The target is human serine/threonine-protein phosphatase CPPED1.

Target sequence: MSAAEAGGVFHRARGRTLAAFPAEKESEWKGPFYFILGADPQFGLIKAWSTGDCDNGGDEWEQEIRLTEQAVQAINKLNPKPKFFVLCGDLIHAMPGKPWRTEQTEDLKRVLRAVDRAIPLVLVSGNHDIGNTPTAETVEEFCRTWGDDYFSFWVGGVLFLVLNSQFYENPSKCPSLKQAQDQWLDEQLSIARQRHCQHAIVFQHIPLFLESIDEDDDYYFNLSKSTRKKLADKFIHAGVKVVFSGHYHRNAGGTYQNLDMVVSSAIGCQLGRDPHGLRVVVVTAEKIVHRYYSLDELSEKGIEDDLMDLIKKK

Starting minibinder sequence: SMKVEIEIRADSPETLEEIIEYVKEIAEILSLKVEITREGDTVRVEIKNVDRFLLRQAFSLINHEATRLGAKVEIRIEVDGKTIPWTK

Structure prediction before any mutation:
Amino acid sequence: MSAAEAGGVFHRARGRTLAAFPAEKESEWKGPFYFILGADPQFGLIKAWSTGDCDNGGDEWEQEIRLTEQAVQAINKLNPKPKFFVLCGDLIHAMPGKPWRTEQTEDLKRVLRAVDRAIPLVLVSGNHDIGNTPTAETVEEFCRTWGDDYFSFWVGGVLFLVLNSQFYENPSKCPSLKQAQDQWLDEQLSIARQRHCQHAIVFQHIPLFLESIDEDDDYYFNLSKSTRKKLADKFIHAGVKVVFSGHYHRNAGGTYQNLDMVVSSAIGCQLGRDPHGLRVVVVTAEKIVHRYYSLDELSEKGIEDDLMDLIKKK
Amino acid sequence: SMKVEIEIRADSPETLEEIIEYVKEIAEILSLKVEITREGDTVRVEIKNVDRFLLRQAFSLINHEATRLGAKVEIRIEVDGKTIPWTK
């Protein structure tokens, strides 16, 4: 790791790991702890939607900047500090090759540099970050900009898996990359089974489902029924407790057997009545408890007492 | 030129009203030009001048919500007088 990368805001995932959490220090239970999940800051989307041009619009993103700055400020006020802040995809709006992508990227990097240095960032690729139909070139661009598109890390005996879910949506121009992730994922799930980790948690941008494993496919916002069932069964077999996603710009989710699918609403633009917000996720030895907060609510009142009691228990 | 019609059928007048309000909300957010008509148990949503990618997002939202509420949904797309199937 270069000195510039070691001193930067980002603890970029490389080698399919995250150096902020060395496995040798994190393999044993050390909870309770919590982390913050945000999704879809998506600099440019508000303007793109307001002009009706999702592909080529989005030449302004000042409102997304202010919302994301508000999110960072709310996170920085939290005491005790969260273990990490995960952004669950669609970091910016402009897809690979589209106008304003460089400017959106640089502005998001500037805003994220204000995150407290004690709080590592975990960055998940979304379809806008890597393209609806990823290629080796678009994946390489993402990895150069933000770090690995898929990787794992441990925190306090909990295994976290970050997946590039676009490979499950459309691998047609990168089938060997999907195969590499599948092989890697099977290895990680085998580790989860063998090590008897306290919990296993998945982050991916595209939800497996929005409400039910049996819902119709053809949604832009879920994975196909055959794909989501295959993934869900693999996760359940390995003891994964929950999948966190964004993409829908609305809070959603459900349970399939003992696997929770949690879809978190956006920091940026909403497709419903949810406020701009963040999800607080508390990990105890027994369970994973989470709650969505508006940015105003979190900034003004902090985390509610029942969750704070869980975080502070020994 | 593209003509898009989404047809939504439900038994409950309250369900149709909720779907109409949702369609209006999505149209406002996505800046879609829509015409909504209602006859009996059927709501028809006509969408004009839509970005193809934006149409995919809009239909996914409308179909999901309407289906969640128990409605039946069909989509018809015409380009220059020729019907195009809706597939993913």

All structures and binding outcomes described here were predicted computationally, and none has been measured.

## Round 1: Y22D/S60V/T67H

In the starting binder, Tyr22 on helix 1 lay against the target's Arg250 and hydrogen-bonded to it. On helix 2, Ser60 touched target Phe221, while Thr67 had no steady partner.

The three edits were predicted to impair binding severely, and the variant could not be placed reliably on the target. Losing the tyrosine ring or crowding position 60 with a branched side chain may have hurt, but the effects could not be separated. The start remained the working design.

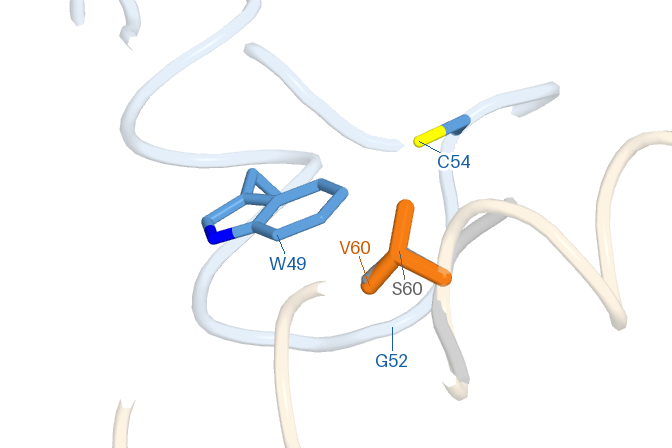
S60V with target Trp49, Gly52 and Cys54, the old binder overlaid on the new pose, showing the old side chain in gray, the new one in orange and target residues in blue. Dashes in these pictures mark polar contacts in a single prediction; the description keeps to bonds found in a majority of the models.

## Round 2: F53Q/L61V/T67P

All three edits fell on helix 2. Binder Phe53 had rested against target Cys54 and Tyr220, and Leu61 against target Phe221, Tyr248 and Leu271. Thr67 had no regular contact.

This variant came out far behind in the prediction and was dropped. No dependable pose emerged, though trimming two hydrophobic contacts while putting proline into the same helix could have damaged both packing and backbone shape.

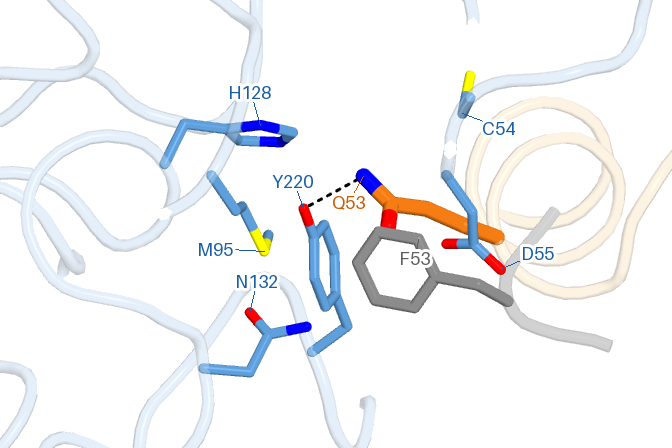
F53Q with target residues including Cys54, Asn132 and Tyr220.

## Round 3: F53D/T67R/K88R

Binder Phe53, beside target Cys54 and Tyr220, became aspartate. Arginines replaced the unengaged Thr67 and the C-terminal Lys88, which only grazed target Glu169 and Asp218.

Predicted affinity increased, and this became the working design. Asp53 hydrogen-bonded to target Asn132, Arg67 formed a salt bridge with target Asp216, and Arg88 paired with target Glu169 while lying against Tyr219. A few contacts disappeared, including the salt bridge from binder Glu25 to target Arg273. The arginines plausibly suited this acidic region of the target, although no single edit could be credited.

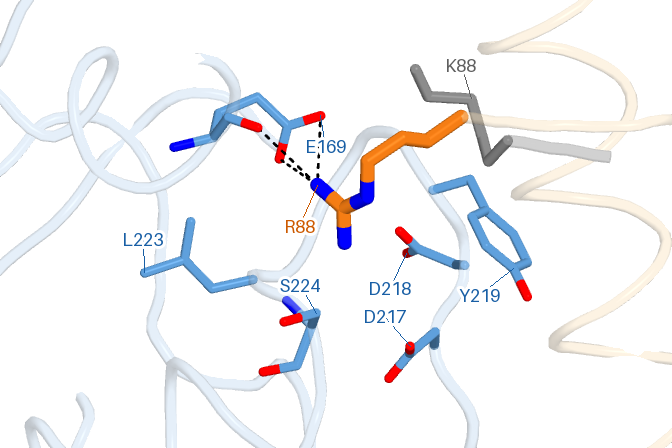
K88R with target residues including Glu169, Asp218 and Tyr219.

## Round 4: I29Y/H64R/R88K

Binder Ile29 on helix 1 had sat against target Trp49 and Leu271, and His64 on helix 2 had only brushed target Glu211 and Glu215. The third edit returned Arg88, the partner of target Glu169 and Tyr219, to lysine.

The modelled interface deteriorated sharply, so none of these edits was kept. There was no trustworthy pose to explain why. Tyrosine may have been too bulky at 29, or lysine a poor substitute for arginine's broad, flat guanidinium group.

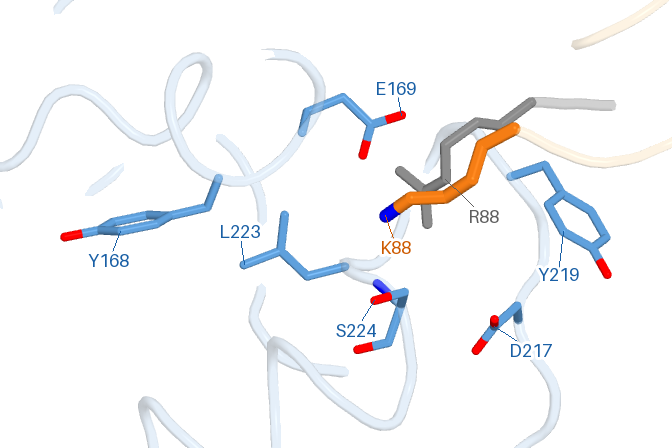
R88K with target residues including Glu169, Asp217 and Tyr219.

## Round 5: R88L

Only the binder's last residue changed, with leucine replacing the arginine that contacted target Glu169 and Tyr219.

The result was expected to be a much weaker binder, and Arg88 stayed. This edit alone left the complex without a well-defined arrangement. Leucine can pack against an aromatic ring but cannot pair with a carboxylate, which suggested that arginine's charge, reach and hydrogen bonding helped anchor this end of the binder.

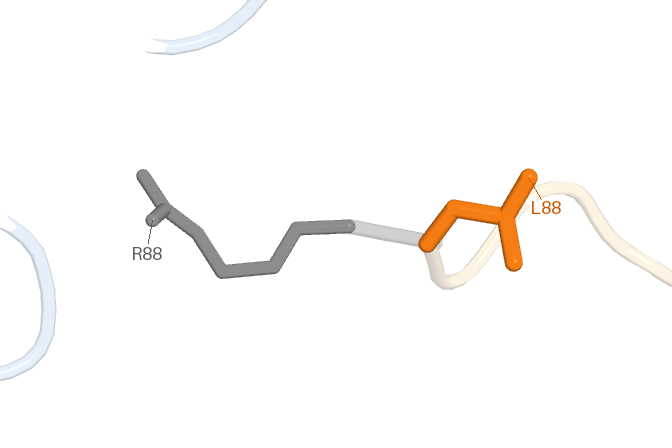
R88L, with the old binder overlaid on the new pose.

## Round 6: L61N/R88K

Binder Leu61, which touched target Phe221 and Leu271, became asparagine. Arg88, paired with target Glu169, again became lysine.

Predicted affinity decreased steeply, leaving the working design unchanged. The new contacts could not be assigned with confidence. A polar amide probably fitted poorly between two hydrophobic target residues, but the loss of Arg88 may have contributed as well.

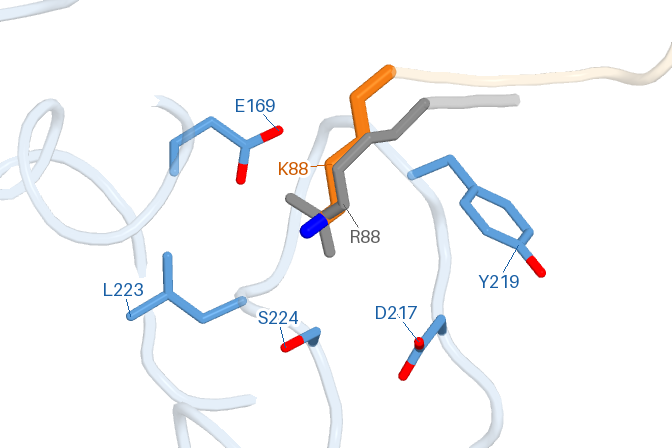
R88K with target residues including Glu169, Tyr219 and Ser224.

## Round 7: S31G/H64R/I75F

Binder Ser31, in the loop after helix 1, had hydrogen-bonded to the backbone of target Trp49 and Ser50. His64 hardly reached target Glu211 and Glu215, and Ile75 on strand 4 made no lasting contact.

This combination came out ahead in the prediction and was carried forward as the working design. Gly31 made a backbone-to-backbone hydrogen bond with target Trp49. Arg64 lay along target Leu210 and formed salt bridges with Glu215 and Asp218, while Phe75 reached target Tyr219. The larger side chains apparently spanned gaps that the old ones had left, though each edit's share was unknown. H64R had also appeared in round 4, so that setback more likely came from its companion edits.

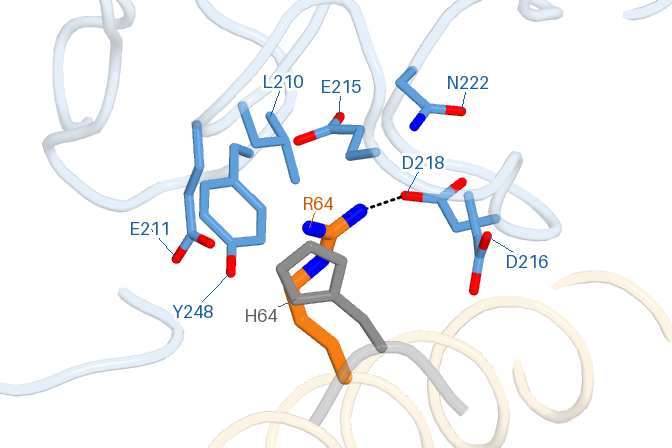
H64R with target residues including Leu210, Glu215 and Asp218.

## Round 8: G31S/R64D/F75I

Binder Gly31 and Phe75, which contacted target Trp49 and Tyr219 respectively, reverted to their starting residues. Arg64, paired with target Glu215 and Asp218, became aspartate.

The set was predicted to impair binding greatly and was discarded. No reliable pose was found. Because this variant amounted to the round 3 design with aspartate in place of His64, repulsion from the target's acidic loop was a likely cause.

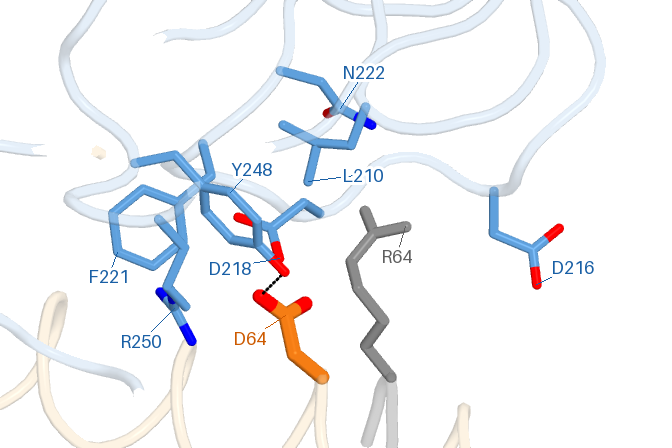
R64D with target residues including Leu210, Asp216 and Asp218.

## Round 9: G31S/L61D/F75I

The same two reversions, next to target Trp49 and Tyr219, now accompanied an aspartate in place of binder Leu61, the neighbor of target Phe221 and Leu271.

The variant fell far behind the working design in the prediction and was not kept. Its placement was uncertain, but burying a carboxylate on a hydrophobic patch is usually costly. Valine, asparagine and aspartate at 61 had now all fared badly, although always alongside other edits.

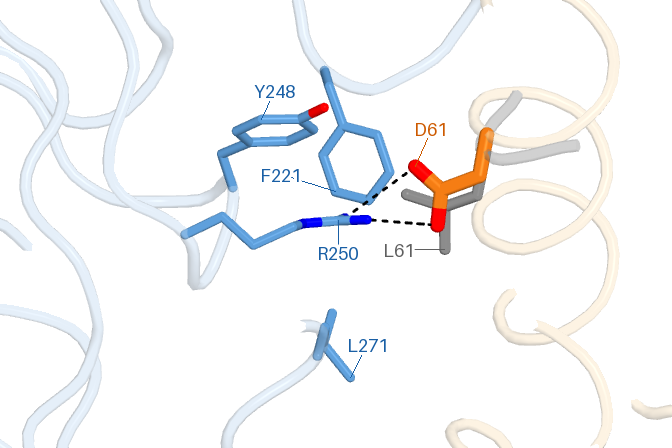
L61D with target Phe221, Tyr248, Arg250 and Leu271.

## Round 10: R64Y

Tyrosine replaced binder Arg64, which had touched target Leu210 and formed salt bridges with Glu215 and Asp218.

Predicted affinity was essentially unchanged, and the working design retained arginine. Tyr64 hydrogen-bonded to target Glu211 and leaned against both that residue and Tyr219. These contacts seemingly made up for the lost salt bridges, so a large side chain with a polar tip could serve here without a positive charge.

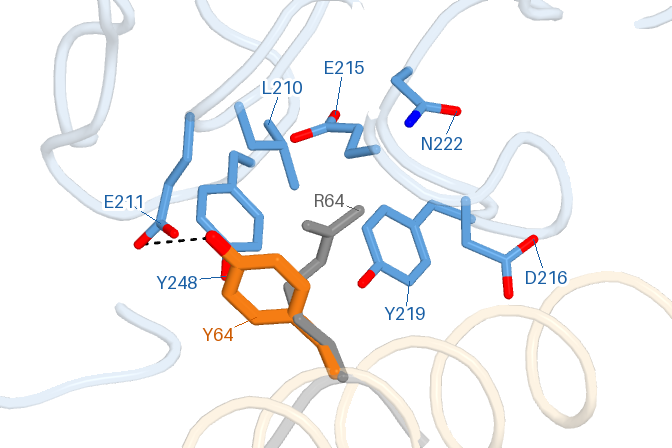
R64Y with target residues including Glu211, Glu215 and Tyr219.

## Round 11: Q57K

Binder Gln57 on helix 2 became lysine. The glutamine had hydrogen-bonded to target Trp49 and Tyr220 and nestled against Tyr220 and Phe221.

The lysine variant was expected to be a weaker binder and was set aside. Lys57 touched all three aromatic residues and kept the hydrogen bond to target Tyr220, but lost the one to Trp49. Partly burying a charge among those rings may have cost more than the added packing returned.

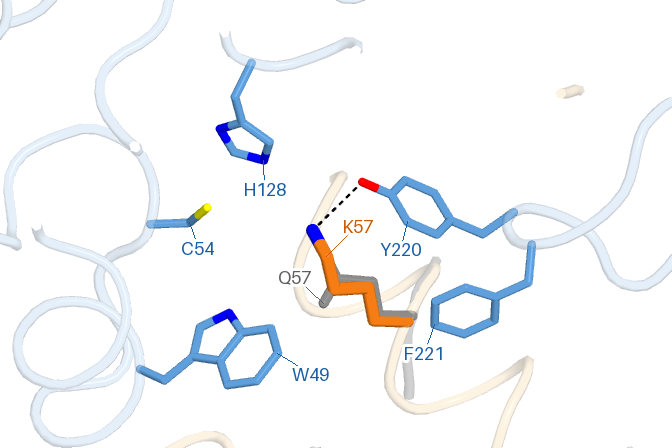
Q57K with target residues including Trp49, Tyr220 and Phe221.

## Round 12: G31S/R67Y/F75I

Binder Arg67, the salt-bridge partner of target Asp216, became tyrosine. Gly31 and Phe75, in contact with target Trp49 and Tyr219, were again reverted.

The modelled interface deteriorated badly, and the working design stood. With no credible pose, the cause remained unclear. Every variant with this pair of reversions had done poorly, so the result could not be pinned on Tyr67.

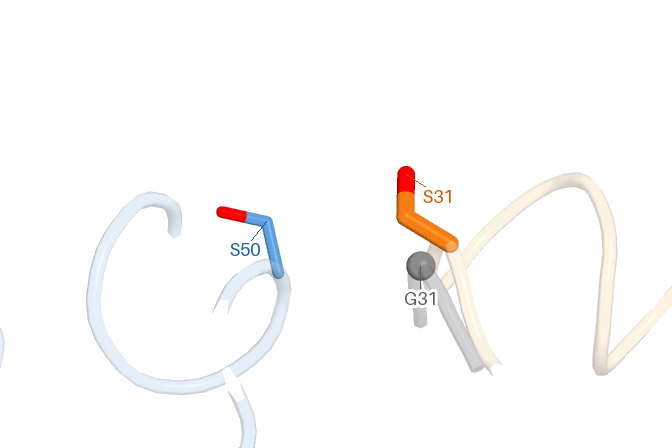
G31S with target Ser50, the old binder overlaid on the new pose.

## Round 13: Q57M

Methionine replaced binder Gln57, which sat among target Trp49, Tyr220 and Phe221 and hydrogen-bonded to the first two.

This edit was predicted to improve binding and joined the working design. Met57 fitted against all three rings without any hydrogen bond, and the gain came even though binder Arg67 lost its salt bridge to target Asp216. With methionine ahead of glutamine and lysine behind it, this aromatic pocket appeared to favor a flexible, nonpolar side chain.

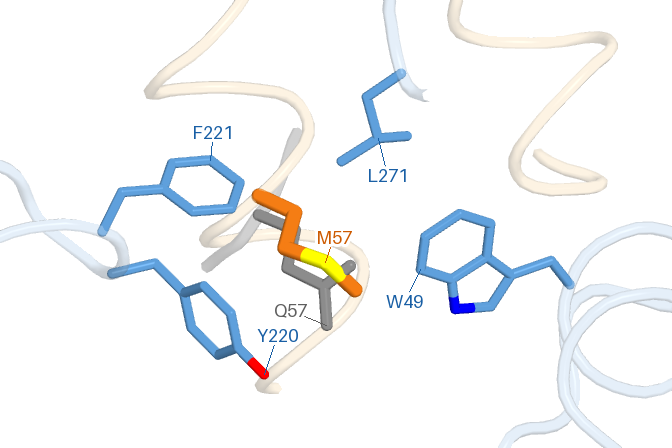
Q57M with target Trp49, Tyr220, Phe221 and Leu271.

## Round 14: G31H/L54H/R64G

Binder Gly31 had bonded to the backbone of target Trp49, and Leu54 on helix 2 had covered target Trp49, Gly52 and Cys54. Arg64 had engaged target Leu210, Glu215 and Asp218.

Predicted affinity decreased, and the edits were not adopted. His31 hydrogen-bonded to the backbone of target Ser50 and touched Ser50 through Gly52. His54 kept target Gly52 and Cys54 but lost Trp49, while Gly64 only skimmed target Tyr219. The missing salt bridges and hydrophobic packing probably outweighed the new loop contacts.

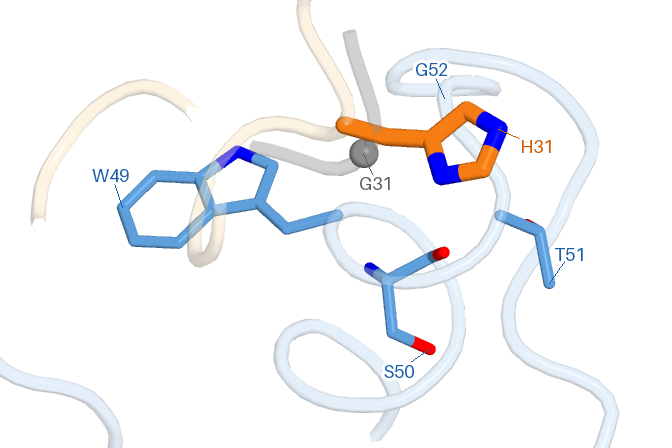
G31H with target Trp49, Ser50, Thr51 and Gly52.

## What the predictions favored

The best design overall came from round 13. It carried S31G/F53D/Q57M/H64R/T67R/I75F/K88R, had a confidently modelled interface, and was expected to be a much stronger binder than the start.

Final sequence: SMKVEIEIRADSPETLEEIIEYVKEIAEILGLKVEITREGDTVRVEIKNVDRDLLRMAFSLINREARRLGAKVEFRIEVDGKTIPWTR

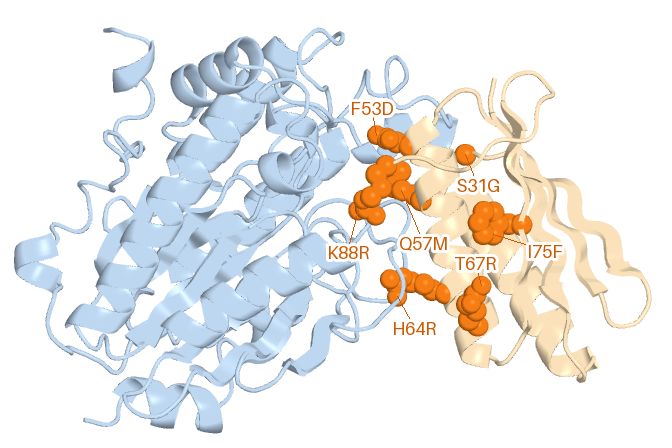
The whole final complex, with the target in pale blue, the binder in pale orange and side chains that differ from the start as orange spheres.

The predictions favored a nonpolar center, with binder Leu54, Met57 and Leu61, supported by Ile29 and Leu30, covering target Trp49, Tyr220, Phe221 and Leu271. Methionine at 57 was the only gain traced to a single edit. Nearby, binder Phe59, Phe75 and Trp86 gathered around target Tyr219, while binder Gly31 and Asp53 hydrogen-bonded to target Trp49 and Asn132.

Toward the target's acidic residues, long hydrogen-bond donors were preferred: arginine at binder position 88 for target Glu169, and arginine or tyrosine at 64. Binder Arg67 was retained, but its salt bridge did not persist.

The clearest things to avoid, each tested alone, were leucine at 88 and lysine at 57. Combined edits also argued, less firmly, against smaller or polar residues at 61, aspartate or glycine at 64, proline in helix 2, and giving up Gly31 and Phe75 together.